# Tuning a nanobody loop against a beta-sandwich domain

The target is an LtfC/p132/Gp6 beta-sandwich domain-containing protein, possibly just one domain of it. The site consists mostly of strands, with exposed backbone beside hydrophobic side chains.

Target sequence: MDYTDIGAPQQRIRIWLKRGSPLRFALSPVTLPAGATVTLEAGARSFPATVTADSVSWRIEPADADLIPDRAVVRIRCMFLDDPTTVEPWLKGVVARDD

Starting nanobody: QVQLQESGGGLVQAGGSLRLSCAASGGTSDIDAMAWFRQAPGKAREFAAGIDWDDGDTDYEDSVKGRFTISRDNAKNTMYLQMNSLKPEDTAVYYCAAQEDIDIKNLGLPQLYHYWGKGTQVTVSS

Predicted complex (target, then binder):
């Protein structure tokens, strides 16, 4: 049926970027505890996801996406409302530019 | 949007072969990749084989590599899974799945597939 355990096992991704286009995608189904957040880090930049009841998604406009270098390391991580904050790595990968 | 319909499942003896088909309709110009996932009773759904819809690159789960062949027919918007040398452990419901044109790629990550068929049963008897 549906998979809800993204971080096990560790999966590698590739993100394609095109100059002038936004970076857009979603992971679903995904169910998060209340207050949990998800971020995409690419190079020195960090982008929070939009979280819904059953998905996490990103839209990163060209003004930001065009600044991510080719071969930048990508990490997607989930952070939980804990003290101290629990950080769970979900996905790791690399940017490929199609400029 | 995209609708997926599997066919070709059934009962077969160990060592036998089956060919599964998945016909895509609707907004098919948006398809970026397609894959077969399978679920045995009492087990989690697992990746079996995937194909990049643009360049035809393929990926397989280790347990089926060399026995299963995924392919496509662009004219018919149809993906196939040729399953040879079938074993009882291949018994499962096989699901067709599709990714629409998106900026992230991993053929085996089910959360990237947003369109799913209803599944077709494959049963391999010993």
């Amino acid at each position: 049926m549906d998979y809800t355990d993204i971080g096990a096992p560790q999966q590698r991704i590739r993100i394609w970027l095109k100059r002038g286009s936004p970076l857009r995608f979603a992971l679903s189904p995904v169910t998060l505890p209340a207050g949990a957040t998800v971020t995409l880090e690419a190079g020195a930049r960090s982008f929070p996801a939009t979280v819904t009841a059953d998905s996490v998604s990103w839209r990163i406009e060209p003004a930001d996406a065009d600044l991510i270098p080719d071969r930048a390391v990508v990490r997607i991580r989930c952070m939980f409302l804990d003290d101290p904050t629990t950080v769970e790595p979900w996905l790791k990968g690399v940017v490929a530019r199609d400029d | 949007q995209v609708q997926l319909q599997e066919s070709g499942g059934g009962l077969v003896q160990a060592g036998g072969s089956l060919r599964l088909s998945c016909a895509a309709s609707g907004g098919t110009s948006d398809i970026d990749a397609m894959a077969w996932f399978r679920q045995a009773p009492g087990k989690a759904r697992e990746f079996a084989a995937g194909i990049d819809w643009d360049d035809g690159d393929t990926d397989y789960e280790d347990s089926v590599k060399g026995r299963f062949t995924i392919s496509r027919d662009n004219a018919k918007n149809t993906m196939y899974l040729q399953m040879n040398s079938l074993k009882p452990e291949d018994t499962a419901v096989y699901y067709c799945a599709a990714q629409e044109d998106i900026d992230i790629k991993n053929l085996g990550l089910p959360q990237l597939y947003h369109y799913w068929g209803k599944g077709t049963q494959v049963t391999v008897s010993s």

Numbering runs sequentially along each chain. Position 59 and all positions above 100 are the nanobody's, and every other residue named is the target's. All structures and binding changes here come from a computational model, with nothing measured.

The starting design meets the target through its CDR3 loop. Asp103 and Lys105 pair with the backbone of the target's Trp16 and Arg14, while Ile104 rests on Ile13, Ile15 and Phe25. Further along, Leu109 touches Leu91, and Gln111, Leu112 and His114 cover Leu27 and Ser28. Each mutant is built on the baseline, the best design so far.

## 1. Asp103, Ile104 and Leu112

Mutating aspartate 103 to glutamate, isoleucine 104 to valine and leucine 112 to lysine lowers predicted affinity. The model cannot place this mutant confidently. Putting a charge where Leu112 covered the target's Leu27 could be costly, but the mutations cannot be judged separately.

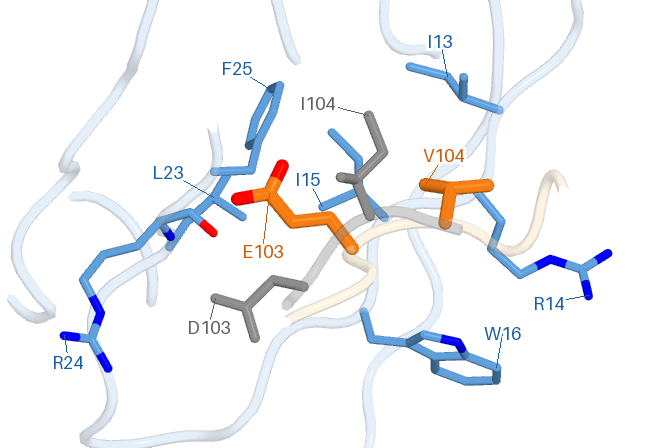
Glu103 and Val104 overlaid on the baseline pose near Ile15, Trp16 and Phe25, with old side chains gray, new ones orange and target residues blue. These views use one predicted model apiece and draw its polar contacts as dashes; the text counts only contacts that most of the models share.

## 2. Leu109

For leucine 109 to phenylalanine, the predicted direction of binding is downward. Leucine sat against the target's Leu91, and the mutant has no reliable pose. A rigid ring may suit this spot less well than a flexible aliphatic chain.

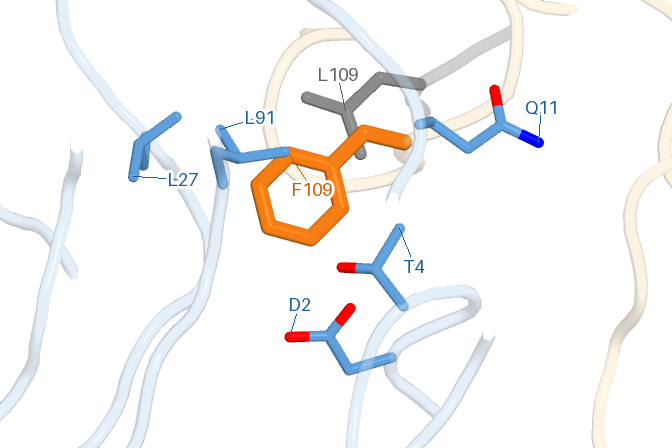
Leucine 109 to phenylalanine, with the target's Gln11, Leu27 and Leu91.

## 3. His114

Histidine 114 to tyrosine is expected to leave the nanobody about as potent a binder. A hydrogen bond to the target's Ser28 gives way to one with the Ala26 backbone, apparently an even trade. His114 stays.

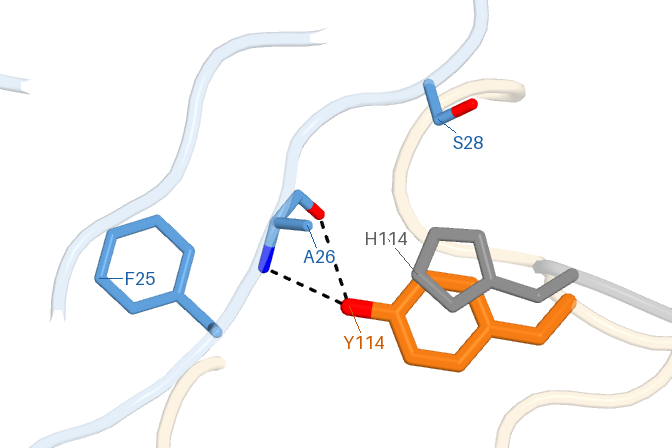
Histidine 114 to tyrosine, beside the target's Ala26 and Ser28.

## 4. Gln111 and His114

Modelled with glutamine 111 to tryptophan and histidine 114 to serine, the nanobody seems a weaker binder. Both original residues hydrogen-bonded to the target's Ser28, and Gln111 also lay against Ile6 and Leu27. The new pose is uncertain, so neither the added bulk nor the shortened side chain can be singled out.

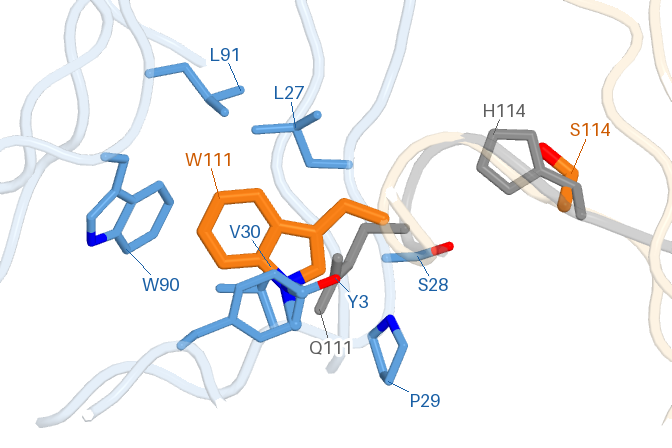
Trp111 and Ser114, with the target's Leu27, Ser28 and Pro29.

## 5. Asp103 and Ile104

With aspartate 103 to valine and isoleucine 104 to serine, predicted affinity goes down. No dependable pose emerges. Valine's side chain cannot replace aspartate's hydrogen bond to the target's Arg24 backbone, and serine offers little to the hydrophobic patch Ile104 covered.

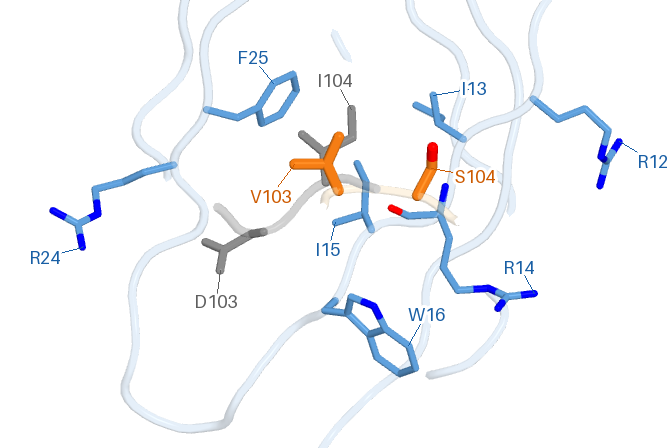
Val103 and Ser104 overlaid on the baseline pose near the target's Ile13, Arg24 and Phe25.

## 6. Leu109 and Pro110

Leucine 109 to isoleucine with proline 110 to lysine sends predicted binding downward. Leu109 contacted the target's Leu91, while Pro110 only grazed Ser28. Altered branching or loop shape might matter, but the mutant's placement is too uncertain to say.

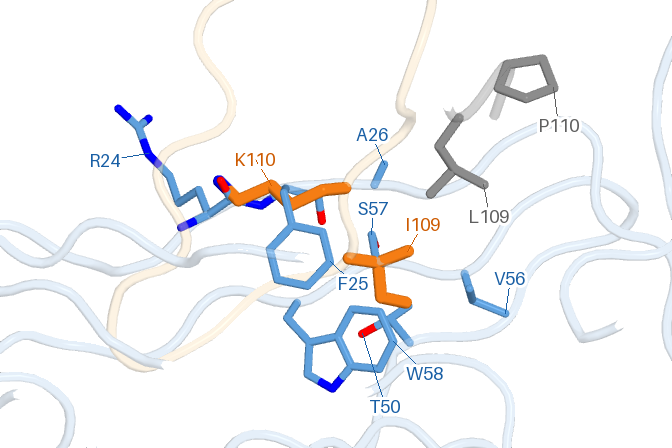
Ile109 and Lys110 overlaid on the baseline pose, with the target's Phe25, Ala26 and Trp58.

## 7. Asp103

Aspartate 103 to asparagine makes the nanobody a far stronger binder in the model. The residue keeps its backbone pairing with the target's Trp16, its hydrogen bond to the Arg24 backbone and its contact with Leu23. It also adds a side-chain hydrogen bond to the Trp16 backbone.

Asparagine is nearly the same shape as aspartate, but its neutral amide can donate hydrogen bonds as well as accept them. That probably suits a spot lined with backbone groups. This mutant becomes the baseline.

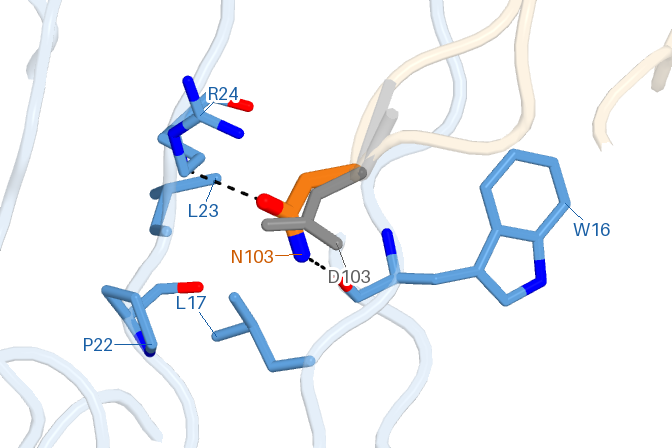
Aspartate 103 to asparagine, among the target's Trp16, Leu23 and Arg24.

## 8. Asn103 and Ile104

Carrying asparagine 103 to histidine and isoleucine 104 to leucine, the modelled nanobody appears to bind far more weakly. It finds no convincing pose. A ring may not reproduce the amide's bonds to the target's Trp16 and Arg24, though leucine's different branching could also contribute.

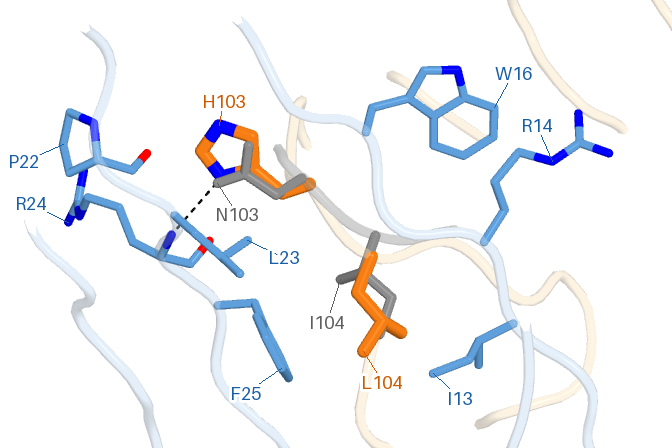
His103 and Leu104, with the target's Trp16, Arg24 and Phe25.

## 9. Asn103 and Lys105

After asparagine 103 to methionine and lysine 105 to isoleucine, predicted affinity falls sharply. Ile105 preserves lysine's pairing with the target's Arg14 and its contact with Trp16. Met103 keeps the backbone pairing with Trp16 and leans on Leu23 and Arg24, but loses the side-chain hydrogen bonds. That loss is the likelier cause.

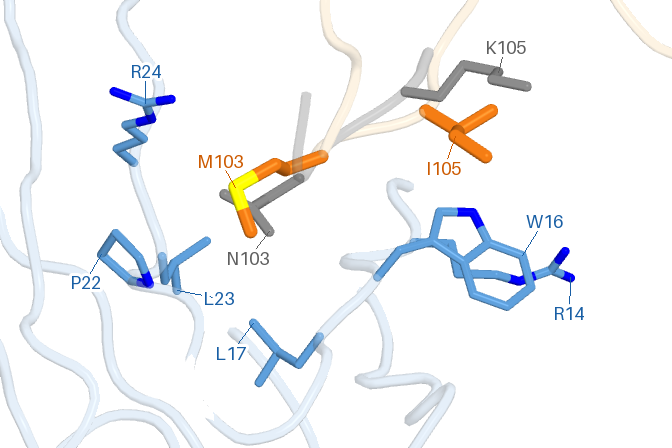
Met103 and Ile105, beside the target's Arg14, Trp16 and Arg24.

## 10. Gln111

For glutamine 111 to asparagine, predicted binding shows no clear shift. The shorter amide still touches the target's Ile6 and Leu27 and pairs with the Ser28 backbone. It trades packing against Ser28 for a hydrogen bond to the Pro29 backbone, while Leu109 picks up Gln11. The baseline keeps Gln111.

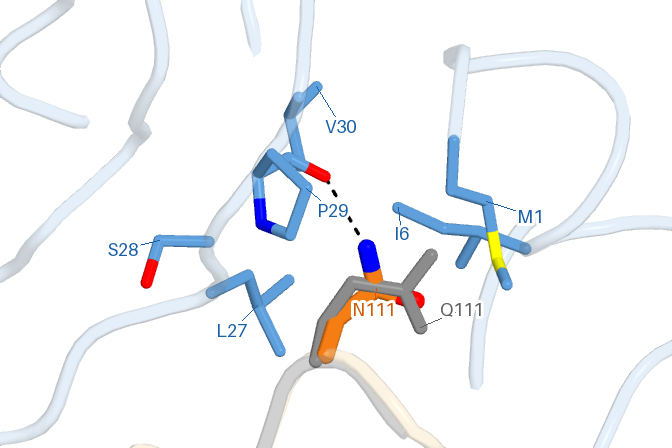
Glutamine 111 to asparagine, near the target's Leu27, Ser28 and Pro29.

## 11. Asp59

Aspartate 59 to glutamate is expected to leave binding about the same. This CDR2 position makes no lasting target contact with either side chain, and Asp59 stays.

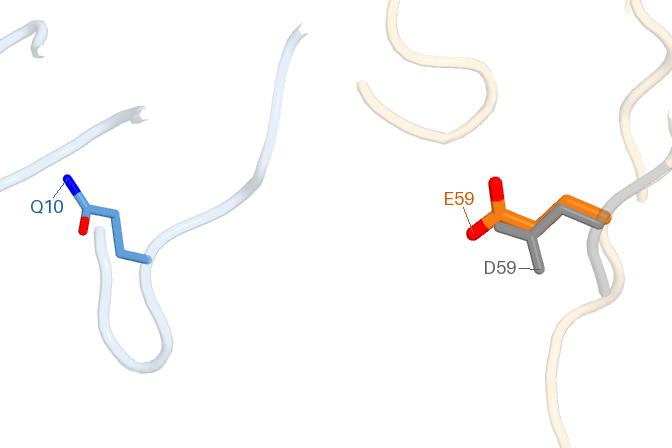
Aspartate 59 to glutamate, with the target's Gln10.

## 12. Asn106 and Gln111

With asparagine 106 to leucine and glutamine 111 to asparagine, the modelled binder looks weaker. Asn111 behaves as it did alone, when it was neutral, so suspicion falls on Leu106. It touches the target's Gln11 and Ile13 but gives up the hydrogen bond to the Arg12 backbone. Ile104 also loses contact with Ile15.

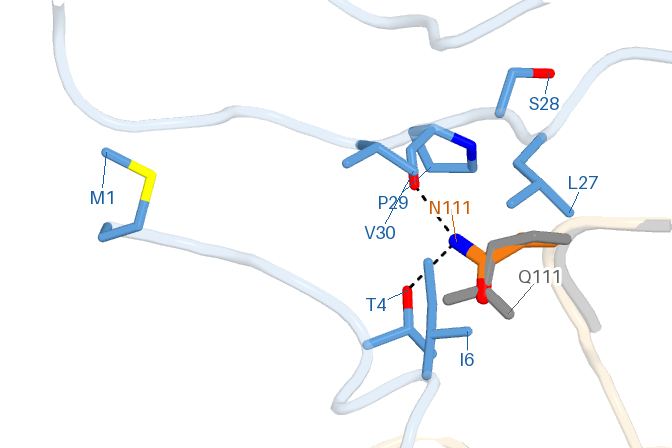
Glutamine 111 to asparagine, with the target's Ile6, Leu27 and Pro29.

## 13. Asp59, Asn103 and Ile104

Combining aspartate 59 to leucine, asparagine 103 to glutamate and isoleucine 104 to tryptophan cuts predicted affinity steeply. The pose is unresolved. Position 59 had no steady contact, so the likelier problems are losing the amide at 103 and forcing a large ring against the target's Ile13, Ile15 and Phe25.

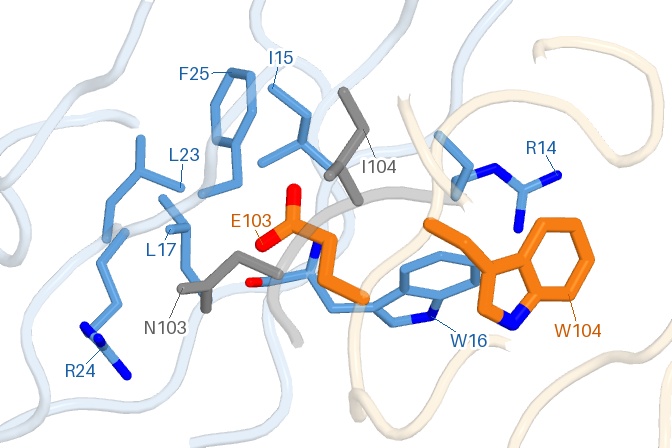
Glu103 and Trp104 overlaid on the baseline pose near the target's Ile15, Trp16 and Phe25.

## 14. Asp59, Leu112 and His114

For aspartate 59 to glutamate, leucine 112 to methionine and histidine 114 to phenylalanine, predicted binding heads far downward. The model offers no trustworthy pose. Glu59 was neutral alone, which points toward the other mutations. Leu112 covered the target's Leu27 and His114 only brushed Ala26, contacts that hardly explain so large a drop.

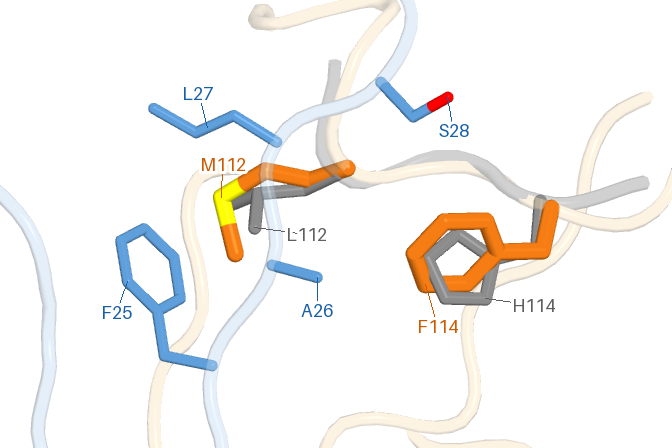
Met112 and Phe114, beside the target's Ala26 and Leu27.

## 15. Ile102 and Leu109

Isoleucine 102 to tyrosine with leucine 109 to phenylalanine is predicted to make a less potent binder. Tyr102 only skims the target's Arg24 and Phe25, where isoleucine sat firmly on Phe25. Phe109 keeps Ile6 and Leu91 and adds Gln11, but its earlier showing suggests it shares the blame.

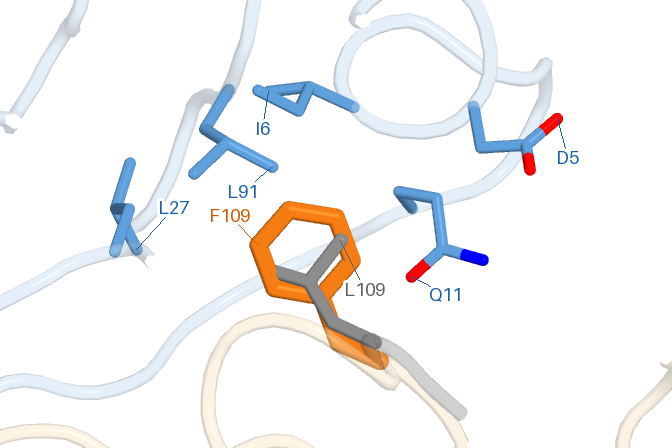
Leucine 109 to phenylalanine, among the target's Ile6, Gln11 and Leu91.

## 16. Ile102 and Pro110

Modelled with isoleucine 102 to threonine and proline 110 to leucine, the nanobody seems a stronger binder. Thr102 makes only glancing contact with the target's Arg24 and Phe25, and Leu110 touches Met1 as proline did. These contacts do not explain the gain, though removing proline might let the loop settle more comfortably. Both mutations enter the baseline.

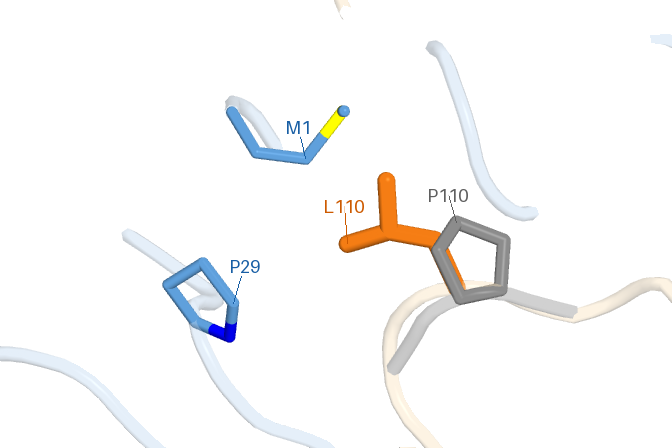
Proline 110 to leucine, with the target's Met1 and Pro29.

## 17. Gly108 and Leu109

With glycine 108 to asparagine and leucine 109 to phenylalanine, predicted affinity drops a long way. Position 108 still just grazes the target's Gln11, while Phe109 reaches Gln11 and Leu27 as well as Leu91. Broader contact again fails to help. The ring may fit poorly, and losing glycine could strain the loop.

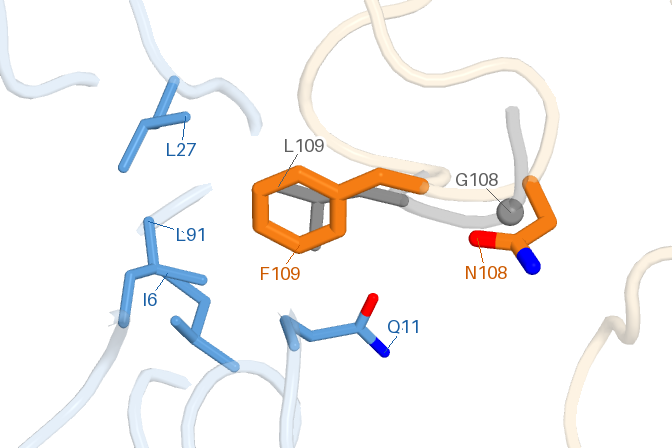
Asn108 and Phe109, near the target's Gln11, Leu27 and Leu91.

## 18. Thr102, Ile104 and Asn106

For threonine 102 to serine, isoleucine 104 to valine and asparagine 106 to lysine, the predicted direction is upward. Ser102 settles against the target's Phe25, and Val104 touches Ile15 along with Ile13 and Phe25. Lys106 keeps the hydrogen bond to the Arg12 backbone while lying along Gln11, Arg12 and Ile13. Its long chain and polar tip plausibly provide both packing and bonding.

Elsewhere, Leu109 gains Gln11, and Lys105 loses its contacts with Arg14 and Trp16. No single mutation can take the credit, and all three join the baseline.

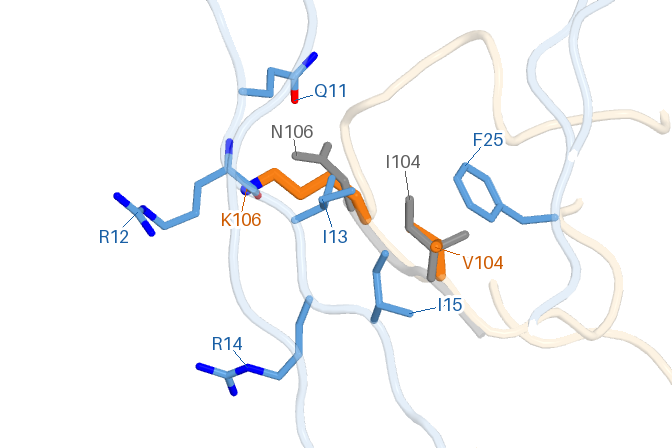
Val104 and Lys106, with the target's Arg12, Ile13, Ile15 and Phe25.

## 19. Ser102, Asn103 and Lys106

Serine 102 to lysine, asparagine 103 to glutamate and lysine 106 to serine are predicted to leave a far less potent binder. Lys102 leaves the target's Phe25. Ser106 keeps the Arg12 hydrogen bond and Ile13 contact but covers less surface, and Leu109 loses Gln11.

Glu103 forms a salt bridge with Arg24, yet loses asparagine's bonds to the Arg24 backbone and its side-chain bond to Trp16. Neither the salt bridge nor the restored Lys105 contacts appear to compensate.

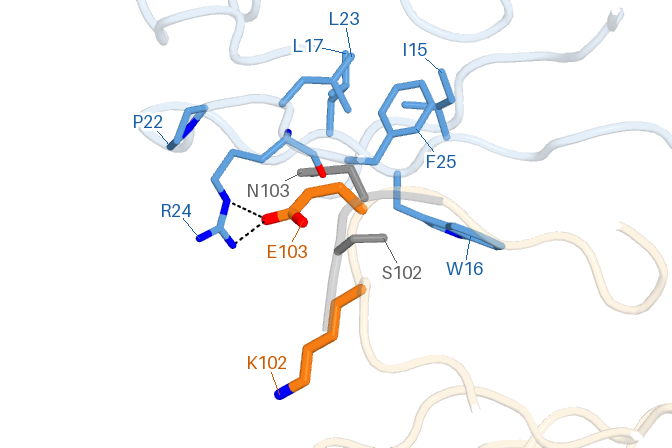
Lys102 and Glu103, beside the target's Trp16, Arg24 and Phe25.

## What the target wants

The best design is mutant 18, which carries Ser102, Asn103, Val104, Lys106 and Leu110. It has a confidently modelled interface and is predicted to bind far better than the start.

Final sequence: QVQLQESGGGLVQAGGSLRLSCAASGGTSDIDAMAWFRQAPGKAREFAAGIDWDDGDTDYEDSVKGRFTISRDNAKNTMYLQMNSLKPEDTAVYYCAAQEDSNVKKLGLLQLYHYWGKGTQVTVSS

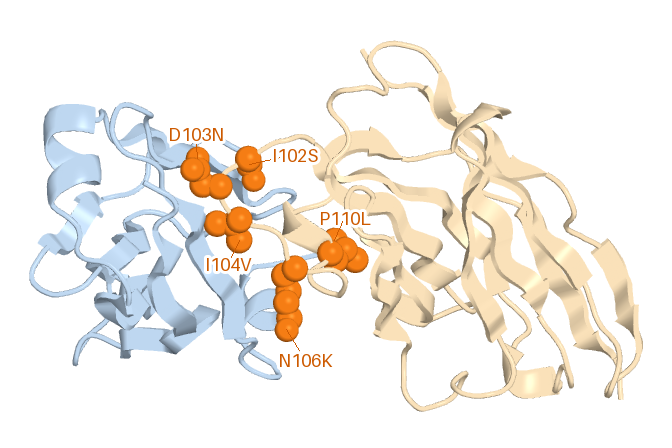
The final complex, with the target pale blue, the nanobody pale orange and side chains that differ from the start as orange spheres.

Above all, the predictions favor asparagine at nanobody position 103, a compact amide bonding to the backbone of the target's Trp16 and Arg24. Around it, they favor a small residue at 102 and a branched aliphatic one at 104, over Ile13, Ile15 and Phe25. Position 106 does best with a side chain that bonds to the Arg12 backbone and packs alongside it, as lysine does.

Further along, the model favors keeping leucine at 109 against Leu91 and at 112 against Leu27, with an amide at 111 pairing its backbone with Ser28. Leucine is accepted at 110, and tyrosine matched histidine at 114.

The predictions argue against replacing Asn103, even to gain a salt bridge, and against phenylalanine at 109. Serine or tryptophan at 104 and leucine at 106 also look unpromising, though each was tried only alongside other mutations.